Fitting a nanobody to a DUF3168 domain

How does a protein grip a surface whose nonpolar side chains are mostly small and whose polar groups are scattered among them? That is the problem at this site on a DUF3168 domain-containing protein from Hoeflea sp. A helix offers leucine, alanine, threonine and arginine, and the neighboring loops and strands add glycines, hydroxyl groups and charges of both signs. Nothing here rests on a binding measurement: every structure and every effect is predicted.

The target sequence is: MEALPIVRTILLAAAGVTAKRTGGVHLNVATQGDALPNVVLMSVGGGEGLSHEGADGLLHDRVRIWARARTAKEADQLGIAIDKALHGYSGIVSGATVQLVEKVLTTSDHDDKAEVQRSIIDVRIHWRRAP

Our starting nanobody is: QVQLQESGGGLVQPGGSLRLSCAASGFISSIDAVRWYRQAPGEEREFVAFILWDGSFTNYADSVKGRFTISRDNGKNTLYLQMNSLKPEDTAVYFCVAYDYYNRESWGQGTQVTVSS

Backbone model:
């Protein structure tokens, strides 16, 4: 899905997000052994990765961001930094025009199997492909 | 592993310009992004500029927007920081830092920039 690399670029460039993570910003799955805190991005709506395009060529995608950490406090701090980087964002990203990124959902949980705390942020990104 | 070497620092008068270089060698195929940081004596390290290794995205700290430009030549392993309209507050040691996909860091040794009358 083309929206995931755009969101990843915004997060990589955000100094506040970099300050709150030790590991990478990953698409779809957390890499084995990657340091915490880290970030995982996914499309919401299944495995097809399709963008929803309006009549005017504006694309609309929902992206889930998992701020993963050893403690709930660290996951929350990383999630706040992610929210600050994304909510209200507009600009040109690698040639694509991002009209707006808006927060849709914020929640948190614990992954008992991985023993990881998570802050979960969903955003909607409204964008156009590079010309 | 990746090795980084900064160069191009020096003494310059206010209003002047300098061009810093960051030469990357070693396992450069692992590089995802590069940042410039600076650090003045007694202060914390400050973000200056960001570039994706493929050159497709850059951004800057507010304090340097419009004055500094980060760039990379296609296919070359050297990044540049063009610094214009230099001010005394730009005085610092400047570091380039390479990040791989897992956020592992490779730091240069730094180059001194001094802006003084």
């Amino acid at each position: 899905m083309e929206a995931l690399p755009i969101v990843r670029t915004i997060l990589l460039a955000a100094a506040g997000v970099t300050a709150k993570r030790t590991g990478g910003v990953h698409l779809n799955v957390a890499t084995q052994g990657d340091a915490l805190p880290n970030v995982v991005l996914m499309s919401v709506g299944g495995g097809e990765g399709l963008s929803h395009e309006g009549a005017d060529g504006l694309l609309h995608d929902r992206v889930r961001i998992w701020a993963r950490a050893r403690t709930a406090k660290e996951a929350d701090q990383l999630g706040i930094a992610i929210d600050k980087a994304l909510h209200g964002y507009s600009g040109i990203v690698s040639g694509a025009t991002v009209q707006l990124v808006e927060k849709v959902l914020t929640t948190s949980d614990h992954d008992d199997k991985a023993e990881v705390q998570r802050s979960i942020i969903d955003v909607r990104i409204h964008w156009r492909r590079a010309p | 592993q990746v090795q980084l070497q900064e160069s191009g620092g020096g003494l310059v008068q206010p209003g002047g310009s300098l061009r810093l270089s960051c030469a990357a060698s070693g396992f450069i195929s692992s590089i995802d992004a590069v940042r410039w940081y600076r650090q003045a004596p007694g202060e914390e390290r400050e973000f200056v500029a960001f570039i994706l290794w493929d050159g497709s995205f850059t951004n800057y700290a507010d304090s340097v927007k419009g004055r500094f430009t980060i760039s990379r030549d296609n296919g070359k392993n050297t990044l540049y920081l063009q610094m214009n309209s230099l001010k005394p507050e730009d005085t610092a040691v400047y570091f380039c830092v390479a990040y791989d996909y897992y956020n592992r860091e490779s730091w240069g040794q730094g180059t001194q920039v001094t802006v003084s009358s």

Residues are numbered sequentially along each chain, without an antibody numbering scheme. In the starting model, the binder's CDR1 and CDR2 loops meet the target helix, while CDR3 reaches toward the target's Thr22, His26 and Asp34. Each round makes one or more swaps in the running best and is compared with it.

We begin with F50G, and predicted binding is much weaker. The binder's Phe50, in CDR2, lies against Leu12 and Ala13 of the target helix. Glycine removes that cover and makes the backbone more flexible, either of which could explain why the model no longer places the binder with confidence.

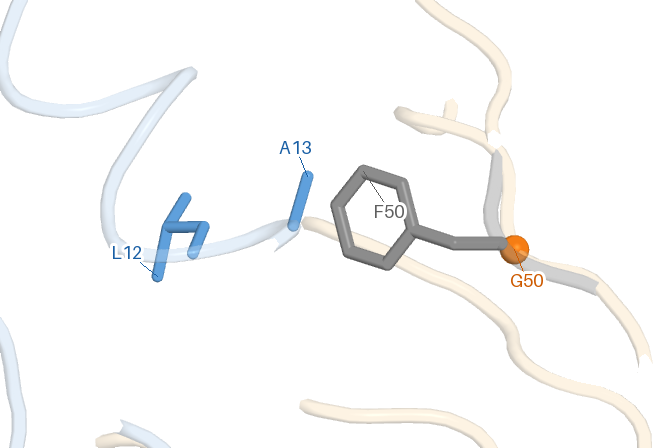
F50G is overlaid on the earlier pose beside the target's Leu12 and Ala13, with the old side chain gray, the new residue orange and target residues blue. Only one of the repeated predictions is pictured each time, with dashes for its possible hydrogen bonds; the description keeps to bonds found in a majority of the models.

Round two, R35V, brings a large predicted loss. Arg35, in the binder's CDR1, hydrogen-bonds to the target's Thr18 and to the backbone of Leu12. Valine is short and has no polar side-chain group to do this, and the variant finds no reliable pose.

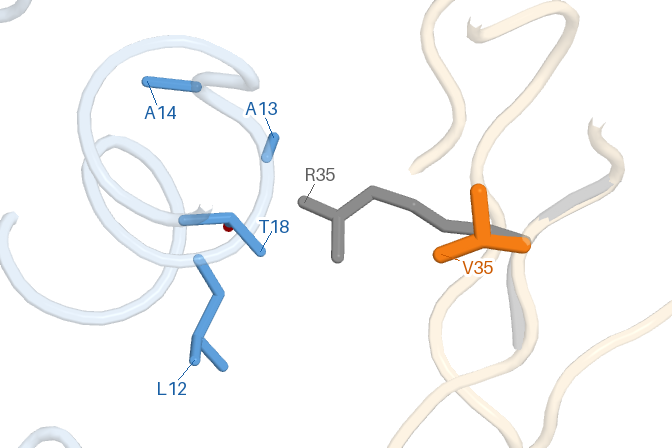
R35V is overlaid on the earlier pose near the target's Leu12, Ala13 and Thr18.

Next comes F57L/N103D, which is predicted to impair binding severely. The binder's Phe57, in CDR2, rests on the target's Thr9, Ala13 and Val93. Its Asn103, in CDR3, hydrogen-bonds to the backbone of the target's Thr22. Leucine offers less surface, and aspartate trades a hydrogen-bond donor for a negative charge. The binding mode becomes uncertain, but this round cannot divide the blame.

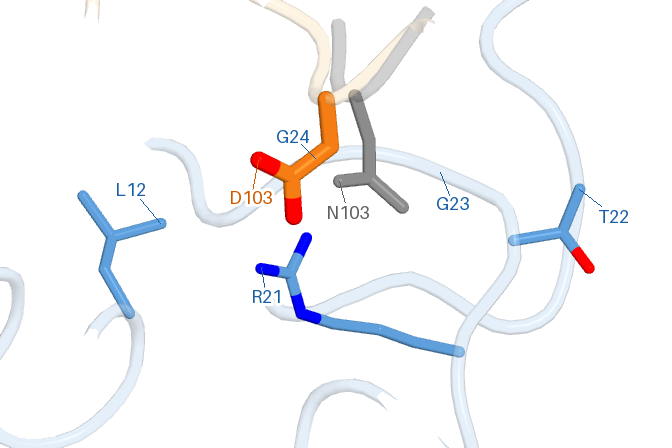
N103D is overlaid on the earlier pose beside the target's Arg21, Thr22, Gly23 and Gly24.

With A33Y, predicted binding is stronger. The binder's Ala33, in CDR1, has no steady contact with the target. Tyrosine reaches across to lie on the target's Leu12 and hydrogen-bond to Arg21, and the binder's Asn59 also settles against the target's Ala13. A ring with a polar tip seems well suited to a spot where a greasy side chain neighbors a charged one. This becomes the running best.

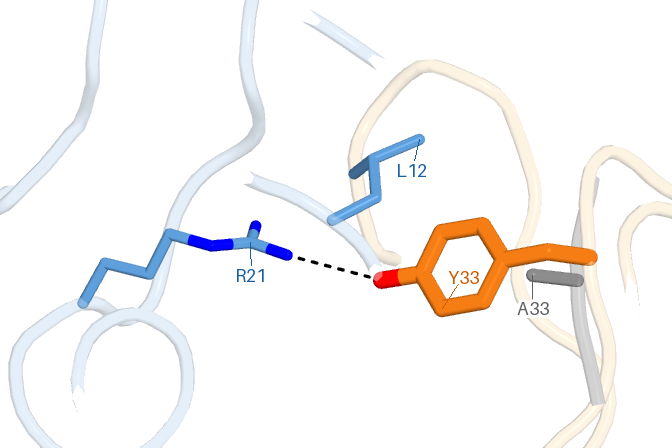
A33Y is shown with the target's Leu12 and Arg21.

In round five, D32S is expected to hurt badly. The binder's Asp32, also in CDR1, forms a salt bridge with Arg8 on the target helix. Serine remains polar but has no charge, and no dependable pose emerges, suggesting that polarity alone is insufficient here.

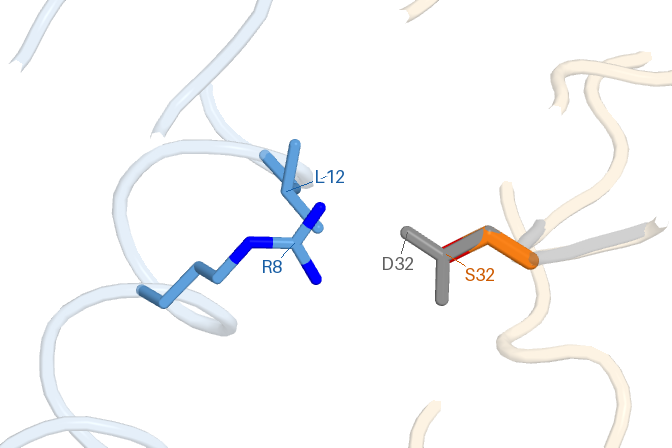
D32S is overlaid on the earlier pose near the target's Arg8 and Leu12.

The pair R35S/N103G gives a predicted loss. In the running best, the binder's Arg35 keeps its hydrogen bonds but sits close to the like charge of the target's Arg21. The binder's Asn103 bonds to Arg21 and to the backbone of Thr22 and Gly23. After the swaps, Ser35 has no lasting contact and Gly103 only grazes the target's Gly24. Any relief from charge repulsion apparently fails to repay the lost bonds, though neither swap is isolated.

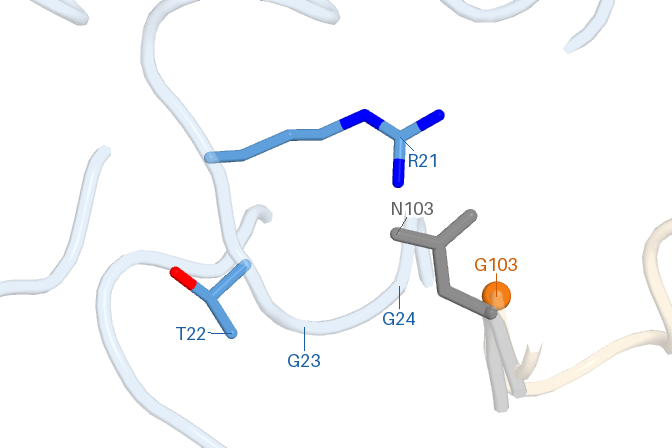
N103G is shown with the target's loop from Arg21 to Gly24.

L52A follows, and it is predicted to be very harmful. The binder's Leu52, in CDR2, leans on the target's Thr9, and alanine no longer holds that contact. Trimming the side chain probably leaves a gap in the nonpolar surface against the helix.

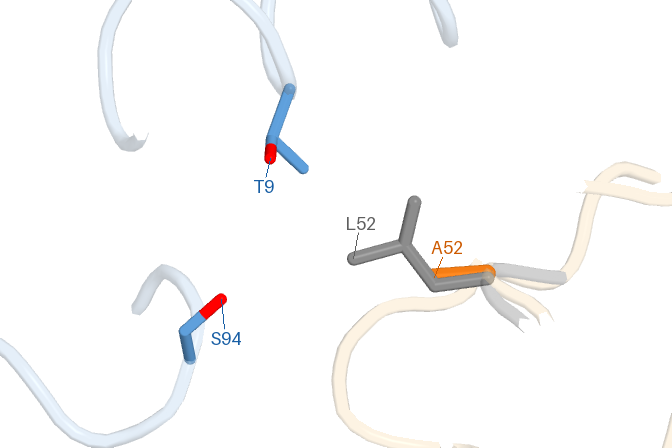
L52A is shown with the target's Thr9 and Ser94.

Round eight tries F57L alone, and predicted binding is far weaker. Without the ring that spans the target's Thr9, Ala13 and Val93, the model cannot settle on a pose. Leucine is hydrophobic too, so size and flatness probably matter. This swap could account for the loss in round three, leaving the effect of N103D unknown.

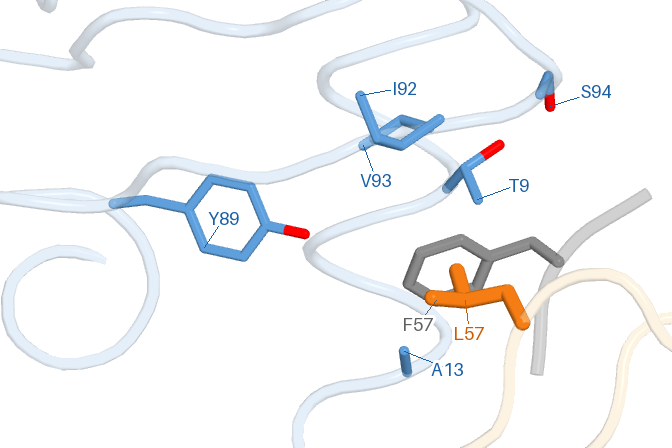
F57L is shown with the target's Thr9, Ala13, Ile92 and Val93.

Y102N yields a predicted gain. At this stage the binder's Tyr102, in CDR3, simply rests against the target's Thr31. Asparagine hydrogen-bonds to that threonine and touches Asp34, so this polar loop may prefer a compact bonding partner. Elsewhere, the binder's Arg35 is no longer close to the target's Arg21, which may help, while Asn59 loses its packing on Ala13 and the binder's Tyr101 loses a bond to the backbone of the target's Leu27. We carry Asn102 forward alongside Tyr33.

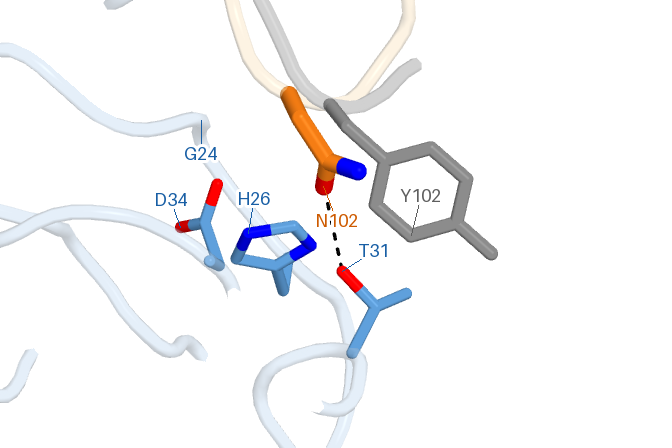
Y102N is shown with the target's His26, Thr31 and Asp34.

For D32V, the predicted loss is large. Valine cannot form the binder's salt bridge to the target's Arg8, and the pose is again unreliable. Polar and nonpolar replacements have now fared alike, which points to the missing negative charge.

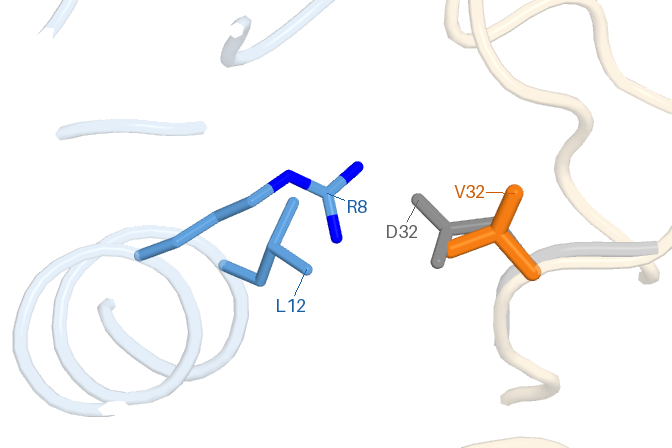
D32V is overlaid on the earlier pose near the target's Arg8 and Leu12.

Round eleven makes the swap F57W, which is predicted to impair binding greatly. Tryptophan is aromatic, yet it gives no trustworthy pose in place of phenylalanine's fit on the target's Thr9, Ala13 and Val93. With both a smaller and a larger side chain disfavored, the likely requirement is a close match in shape.

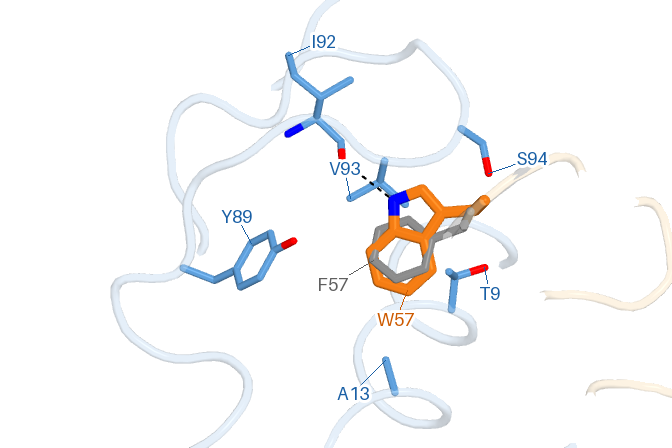
F57W is shown with the target's Thr9, Ala13, Ile92 and Val93.

S56R leaves predicted binding about the same. The binder's Ser56, in CDR2, touches and hydrogen-bonds to the target's Ser94. Arginine keeps the contact and bonds to that residue's backbone, while the binder's Asn102 picks up packing on the target's Thr31. One polar contact seems to stand in for another, and the running best keeps its serine.

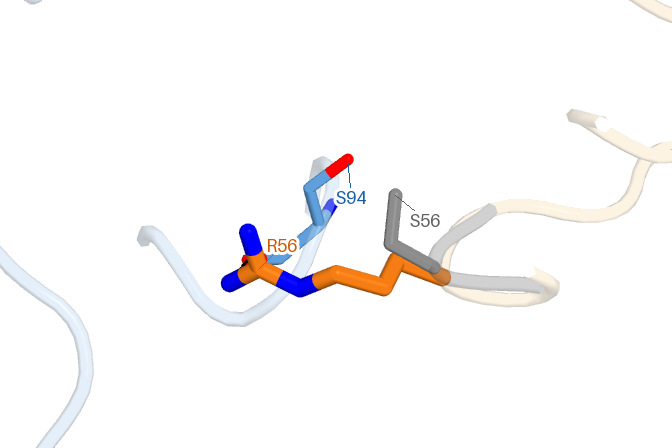
S56R is shown with the target's Ser94.

Then F50R makes predicted binding much weaker. It puts a flexible, charged side chain where the binder's ring covers the target's Leu12 and Ala13, and no convincing pose results. Taken with glycine, this suggests that the patch needs nonpolar cover that bulk alone cannot supply.

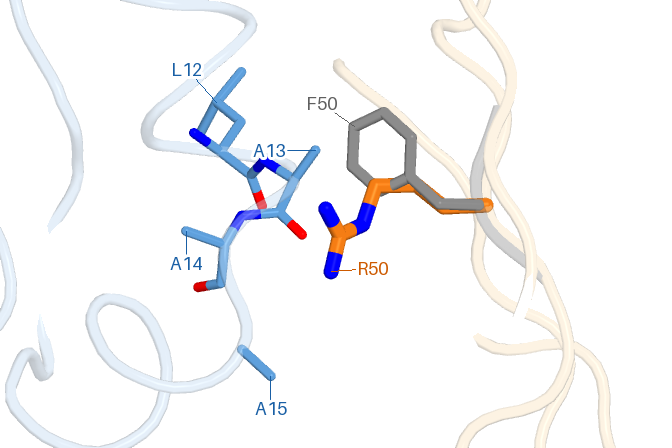
F50R is overlaid on the earlier pose beside the target's Leu12, Ala13 and Ala15.

In round fourteen, F50I/F57T is expected to hurt severely. Both of the binder's rings over the target helix give way to smaller, branched side chains, and the model loses confidence in the complex. That fits the earlier results at these positions, although we cannot say how either swap would fare alone.

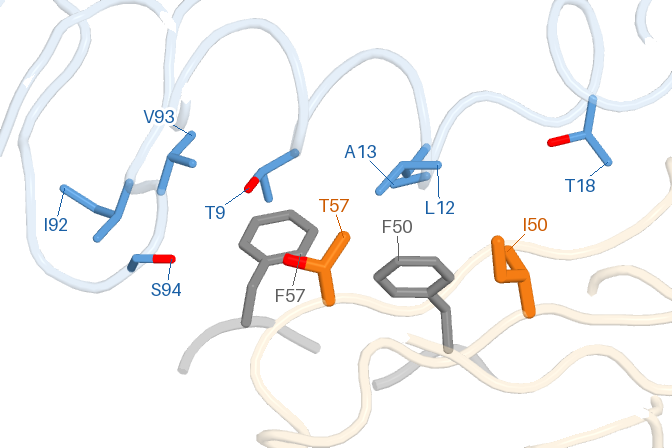
F50I/F57T is shown with the target's Thr9, Leu12, Ala13 and Val93.

R35N/N102H is predicted to improve binding. The binder's Asn35 makes no steady contact, giving up arginine's bonds to the target's Leu12 and Thr18. His102, however, lies against both Thr31 and Asp34 of the target and hydrogen-bonds to each, where asparagine bonded only to the threonine. The binder's framework residue Phe47 also gains contact with the target's Ala15, and its Asn103 with Thr22. Histidine's ring, able to donate and accept hydrogen bonds, is a plausible contributor, but the credit belongs to the pair. Arg35 is evidently replaceable in this setting, and the contacts do not explain why valine fared so poorly in the starting design. Both swaps are kept.

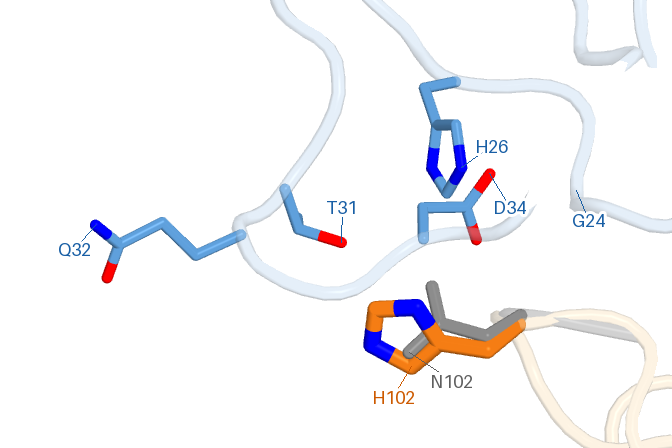
N102H is shown with the target's His26, Thr31, Gln32 and Asp34.

That design is the overall best. It carries A33Y/R35N/Y102H, its interface is modelled with confidence, and its predicted binding is much stronger than at the start.

Its sequence is: QVQLQESGGGLVQPGGSLRLSCAASGFISSIDYVNWYRQAPGEEREFVAFILWDGSFTNYADSVKGRFTISRDNGKNTLYLQMNSLKPEDTAVYFCVAYDYHNRESWGQGTQVTVSS

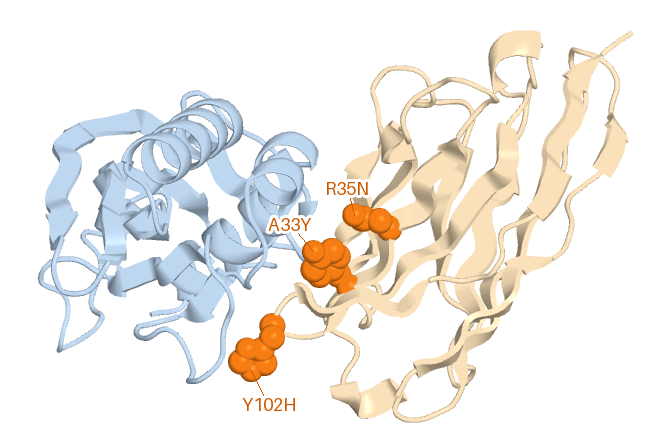
The final complex has the target in pale blue, the binder in pale orange and the side chains changed from the start as orange spheres.

So what does this target want? The predictions favor a nonpolar core against its helix, with phenylalanine at binder positions 50 and 57 and leucine at 52. Beside that core, they favor aspartate at 32 to pair with the target's Arg8, and tyrosine at 33 to reach its Leu12 and Arg21.

Toward the target's Thr31 and Asp34, they favor a compact hydrogen-bonding side chain at binder position 102, either asparagine or, alongside Asn35, histidine. Asn103 is worth keeping for its bonds to the target loop, though it is never changed alone. Position 56 accepts serine or arginine, and position 35 may depend on both the replacement and its surroundings. The changes predicted to be worth avoiding are neutralizing position 32, shrinking the core side chains, putting a positive charge at 50 and enlarging the ring at 57.